Designing a minibinder against a CHRD domain-containing protein

The starting design is a helical minibinder of 64 residues, set against strands and loops of a CHRD domain-containing protein from Marichromatium. Nothing here has been measured: every structure and every effect on binding is a computed prediction.

Target sequence, possibly one domain of the protein: MKHAHTARLLAIALLAVSTLPLAAEHPRVDTVDSARVAFGLVQAETETSGVHVHGTLAQRIPHRGAVPGAIRVQVLDAQGRVLAERDVAPMRRNRQALSAHFNTHLEVAPPSDGSVRVIHLAGSAPLG

Starting design: MIPKTKEELRELLEENFPEELELLEKYDKEGDDDQAFNLMYSIGHKIGVEDYDKFMGLFFALYP

Backbone model:
Amino acid sequence: MKHAHTARLLAIALLAVSTLPLAAEHPRVDTVDSARVAFGLVQAETETSGVHVHGTLAQRIPHRGAVPGAIRVQVLDAQGRVLAERDVAPMRRNRQALSAHFNTHLEVAPPSDGSVRVIHLAGSAPLG
Amino acid sequence: MIPKTKEELRELLEENFPEELELLEKYDKEGDDDQAFNLMYSIGHKIGVEDYDKFMGLFFALYP
């Protein structure tokens, strides 16, 4: 229950407040690279209704040009079941950029023992 | 307030996020997109952005 080390450092300012644990501000994120594309920094942020996920990615052999494929973002429960899922395209800052980025919102946030999984889908073949 | 132009974004950064602005300029100069984009997305989250694509577009216009 104690979040602060009141016995150690605080001389005064104290909050005689019952501090409830908040839902995770930054849910755990797992990334799944493809053979040619790796994710950089990817983060999830809990919002009023769901979760916002954003990050960067690049081809392992750098070259200018669009990063192919799609990014699948999944919200998972503790058993790894997919609670929500969305595919988004990578975007580039400009034509000269070697990296891409993405962001998306899903209407469901993971439970406290769940996670977000972010997967690069190397082929962009449509699924029927 | 949520900026609608790159000039409003710069004013927001100068007035409300001066330490972050210094970091953004460093990351941009170094080409550290991982850190720069993450920091901008974090600022957007802190100020309550809903249209992140538009918000990041202003950032890219300010730092082309």

The binder's third helix lies across the target's strands. Its D34 hydrogen-bonds to target T56, F37 rests against target T56, R93 and H101, and N38 touches target L41. Further along, binder Y41 meets target H52, H54 and N103 and hydrogen-bonds to H101 and N103, while binder H45 reaches target E25 and E45.

From the fourth helix, Y52 contacts target E47 and H52, D53 hydrogen-bonds to target N103, and F60 leans on target R93 and H101. That arginine, in a target loop, also forms salt bridges with binder D28 and D33 and a backbone hydrogen bond with binder Y63. This design is the first baseline, and all changes are in the binder.

What happens with D34P in the third helix and Y63L in the terminal loop?

Result: The variant is predicted to bind worse, so the baseline stays. Proline gives up the hydrogen bond to target T56 and only grazes T56 and L41, whereas binder L63 keeps the backbone bond with target R93. This points toward position 34, though the changes are not separated.

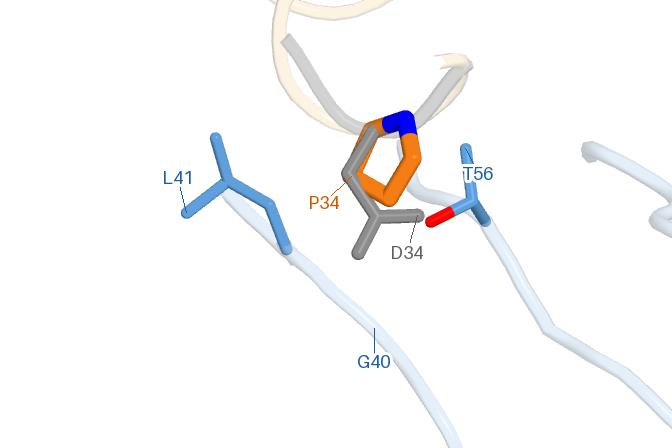
D34P beside target G40, L41 and T56, with the old side chain in gray, the new one in orange and target residues in blue. The close-ups each come from a single predicted structure, whose polar contacts are dashed; the discussion ignores those that don't recur across predictions.

How do two larger side chains, N38Y and D53E, fare?

Result: They come out far behind in the prediction. The tyrosine keeps contact with target L41 and adds packing and a hydrogen bond with target Q43. The glutamate, however, loses the bond to target N103 and merely brushes M91. Aspartate's shorter reach may suit that bond, and new contacts elsewhere are no guarantee of improvement.

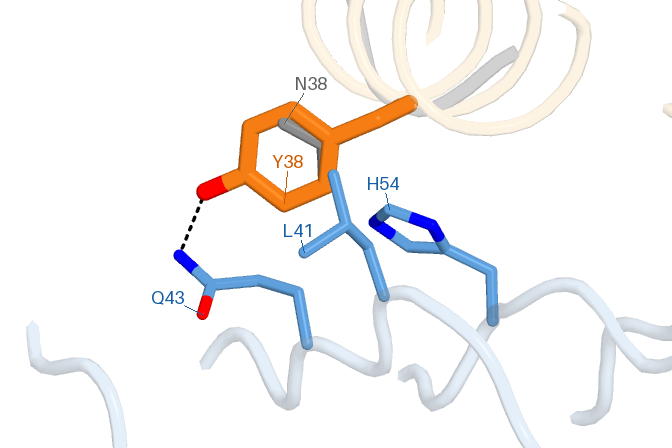
N38Y with target L41, Q43 and H54.

What if F37R brings a charge to the third helix while Y63F removes a hydroxyl?

Result: Predicted binding is far worse, and the binder cannot be placed reliably. The original F37 lies against target R93, so an arginine there might be repelled, but no dependable new contacts are available to check this.

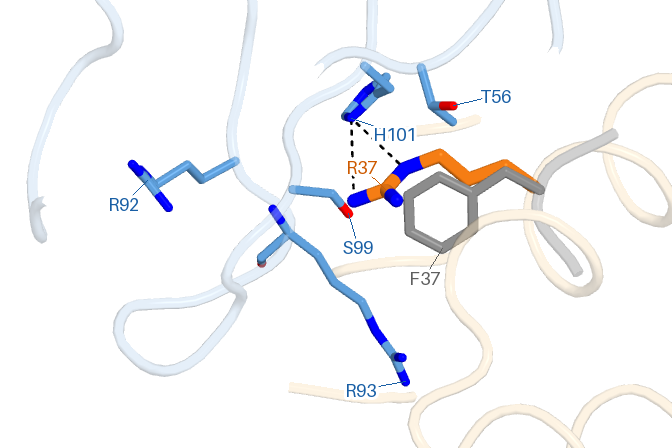
F37R among target T56, R93, S99 and H101.

Can leucines stand in for two polar residues, as D34L and N38L?

Result: This pair falls far behind in the prediction, with no trustworthy arrangement on the target. Leucine might seem a good neighbour for target L41, but it cannot reproduce the hydrogen bond from binder D34 to target T56, which may be part of the cost.

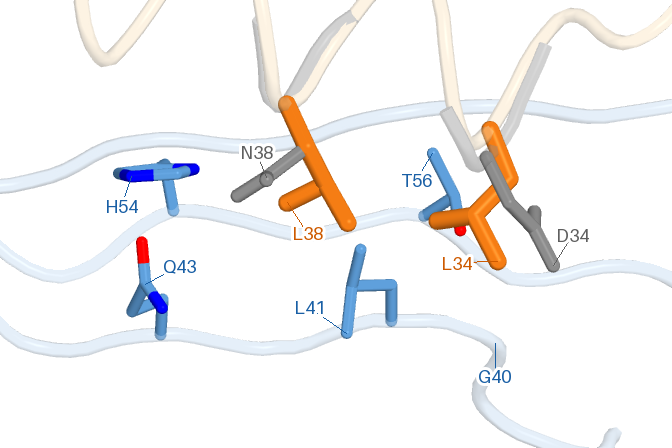
D34L and N38L laid onto the earlier design's pose, near target L41, Q43, H54 and T56.

What comes of exchanging two rings for smaller groups, with F37N and Y41L?

Result: The variant is predicted to bind much worse, and its position is uncertain. Both rings cover target strands in the baseline, and leucine has no hydroxyl to offer target H101 and N103. Lost packing and lost hydrogen bonds are both plausible causes.

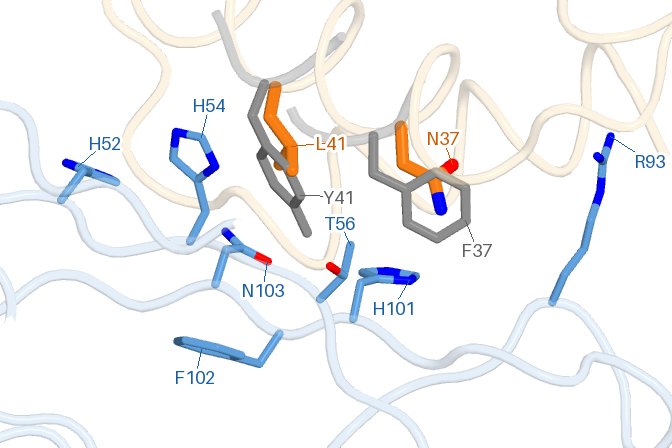
Y41L and F37N facing target H52, H54, T56, R93, H101 and N103.

Where do N38A and the fourth-helix charge reversal K54E leave the design?

Result: It comes out behind in the prediction. Alanine still touches target L41, and binder position 54 has no lasting target contact before or after. The contacts do not explain this loss.

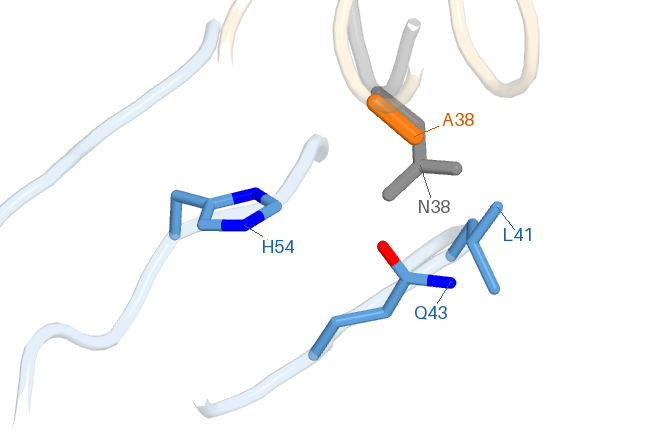
N38A next to target L41, Q43 and H54.

What about two isoleucines, V49I in a loop and F60I in the fourth helix?

Result: This variant is predicted to bind better, and both changes enter the baseline. Binder I49 just reaches target E47, where valine made no steady contact. Binder I60 stays against target R93 but leaves H101. A compact aliphatic group may fit the arginine's hydrocarbon stem well, though neither change can be credited alone.

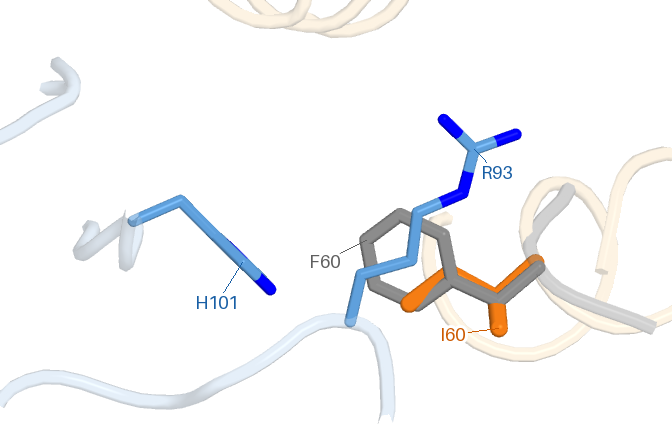
F60I with target R93 and H101.

How does this baseline respond to D28S, in the second helix, together with F37Q?

Result: Binding is predicted to be far worse, with no reliable placement. Serine cannot supply the salt bridge from binder D28 to target R93, and glutamine puts a polar amide where a ring lay against that same arginine. Either could unsettle this patch.

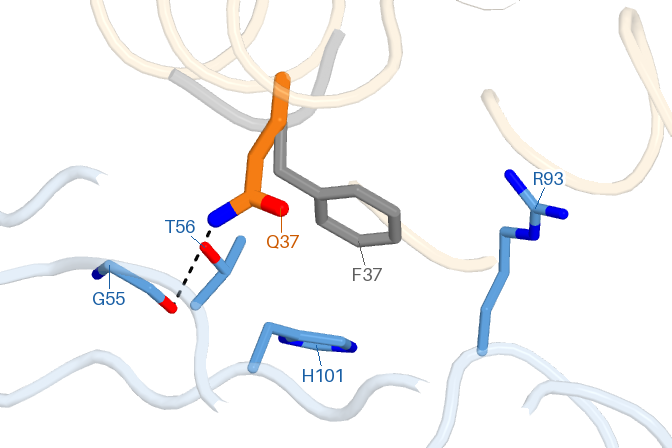
F37Q near target T56, R93 and H101.

Suppose F37Y adds a hydroxyl and Y52S removes a ring: what follows?

Result: The prediction puts the variant far behind and settles on no convincing complex. Serine is probably too short to reach target E47 and H52 as binder Y52 does. The added hydroxyl at binder position 37 may also be hard to accommodate.

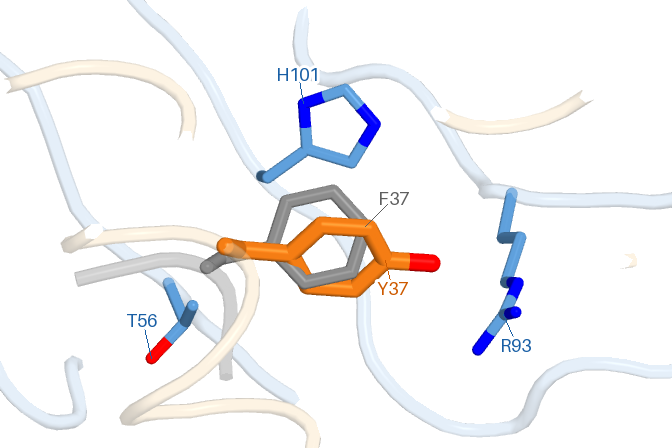
F37Y beside target T56, R93 and H101.

What is the effect of D28A combined with H45F?

Result: The variant is predicted to bind worse. Alanine loses the salt bridge to target R93. Phenylalanine trades histidine's hydrogen bond to target E25 for packing along target E45, T46 and E47, and binder Y52 loses its bond to E47. These polar losses may outweigh the added packing.

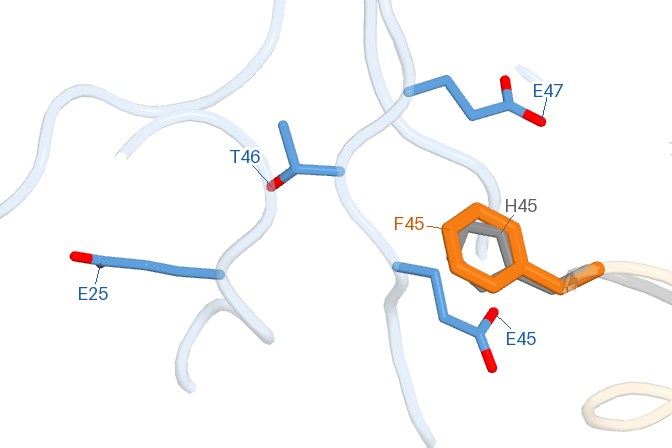
H45F with target E25, E45, T46 and E47.

And if H45F is paired with F37I?

Result: The pair comes out ahead in the prediction, and both changes are carried forward. Isoleucine keeps the contacts with target T56, R93 and H101, and binder Y41 now also presses against H101. Binder F45 rests on target E45, while the bonds to target E25 and E47 disappear again.

Those bonds therefore seem dispensable in this setting. The contrast with the previous variant could reflect keeping binder D28, gaining a nonpolar I37 that leaves Y41 more room, or both.

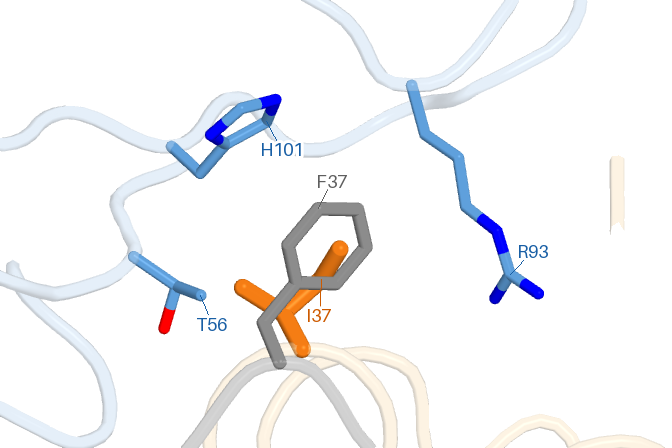
F37I against target T56, R93 and H101.

What do D34L and Y41T do to the updated baseline?

Result: The design is predicted to bind far worse and has no dependable position. Leucine cannot hydrogen-bond to target T56. Threonine has a hydroxyl, but probably lacks the reach and surface to span target H52, H54, H101 and N103 as tyrosine does.

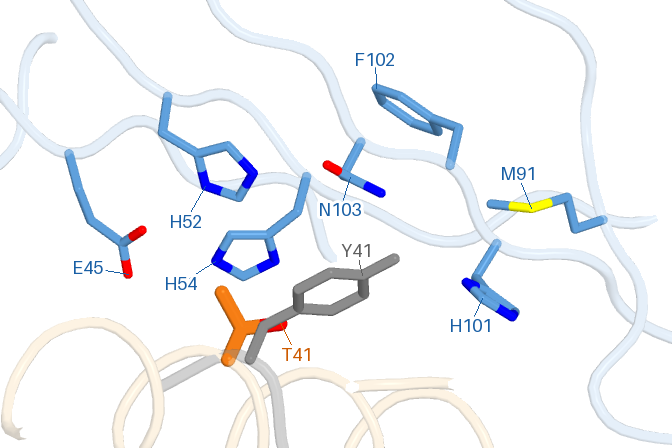
Y41T laid onto the earlier design's pose, among target H52, H54, H101 and N103.

How does a different ring, Y41H, fare alongside Y63E?

Result: The variant lands far behind in the prediction. Histidine keeps the hydrogen bonds to target H101 and N103 but loses target H52, and binder E63 lets go of target R93. The whole binder shifts: its N38 gains contacts, while D28, D33 and F45 lose theirs with target R93, S99 and E45, respectively. Preserving the hydrogen bonds at binder position 41 appears insufficient to hold the arrangement.

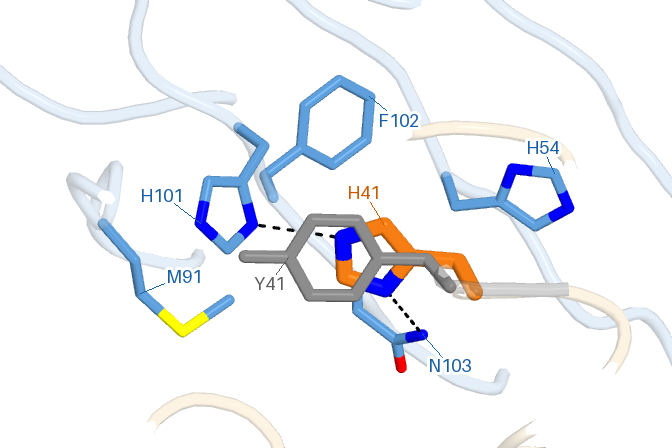
Y41H near target H54, H101 and N103, with the old binder laid onto the new pose.

What if D28A removes one acid and D34E lengthens another?

Result: Much worse binding is predicted. Target R93 loses its salt bridge with binder position 28 and its contact with binder I37. The glutamate lies against target G40, L41 and T56 without aspartate's hydrogen bond, suggesting that geometry matters here beyond charge.

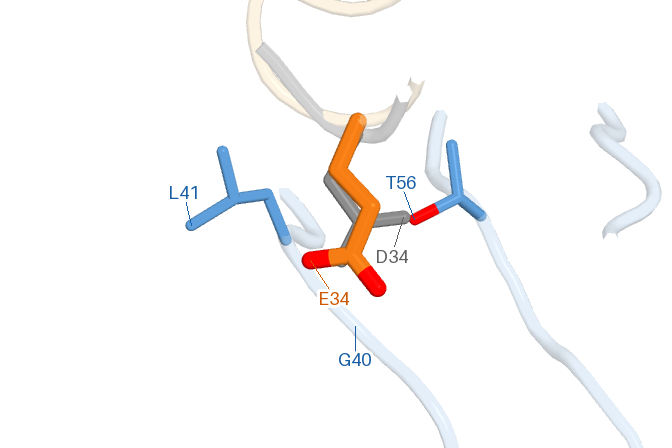
D34E beside target G40, L41 and T56.

Where does the design stand with I37Y and Y63Q?

Result: It trails far behind in the prediction, and no reliable complex emerges. Tyrosine may be too bulky or polar for the space by target T56, R93 and H101. Glutamine could also disturb the backbone bond with R93, so the cause remains open.

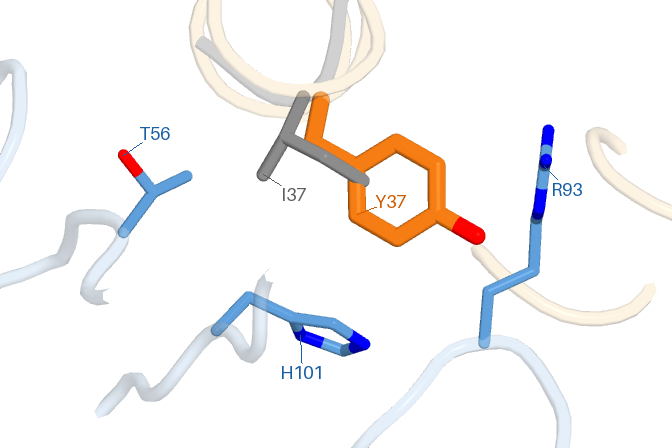
I37Y with target T56, R93 and H101.

What happens when F45K places a positive charge near the target's glutamates, together with D28A?

Result: The variant is predicted to bind far worse. Lysine touches target E45 and hydrogen-bonds to the backbone of target T46, but forms no salt bridge. Alanine again gives up target R93, and packing is lost between binder Q35 and target L41 and between binder Y41 and target H101. The new bond apparently cannot compensate.

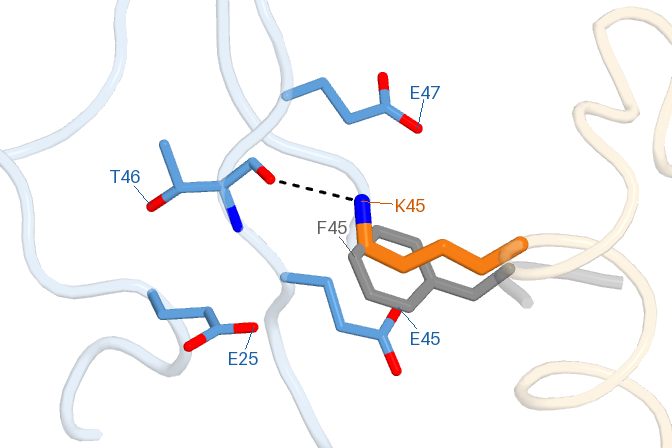
F45K among target E25, E45, T46 and E47.

The best design in the predictions carries F37I, H45F, V49I and F60I, and its interface is modelled with confidence.

Final design: MIPKTKEELRELLEENFPEELELLEKYDKEGDDDQAINLMYSIGFKIGIEDYDKFMGLFIALYP

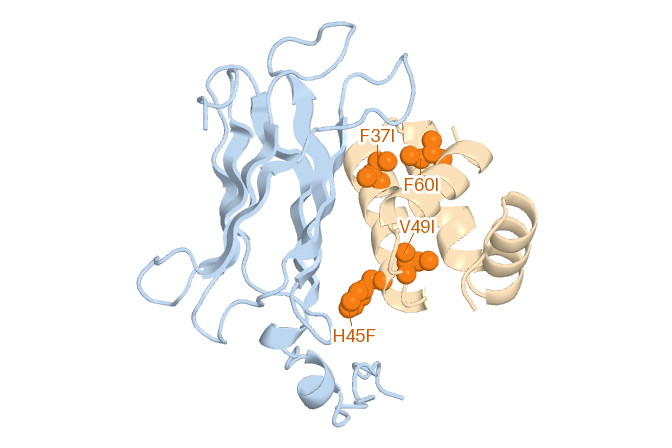
The whole final complex, with the target in pale blue, the binder in pale orange and side chains that differ from the start as orange spheres.

What, then, does this target want from a binder? Because the changes come in pairs, each preference is an inference. Around target R93, the predictions favor acids at binder positions 28 and 33, nonpolar side chains such as isoleucine at 37 and 60, and a backbone hydrogen bond at 63. On the strands, they favor binder Y41 for both packing and hydrogen bonding, with the short aspartates D34 and D53 reaching target T56 and N103. Binder N38, F45 and Y52 complete the packing against target L41, E45 and H52.

The predictions disfavor variants that remove binder D28, replace D34 or Y41, or put a charged, amide or hydroxyl-bearing side chain at 37. They favor adjusting the nonpolar fit while keeping the polar links to target R93, T56, H101 and N103.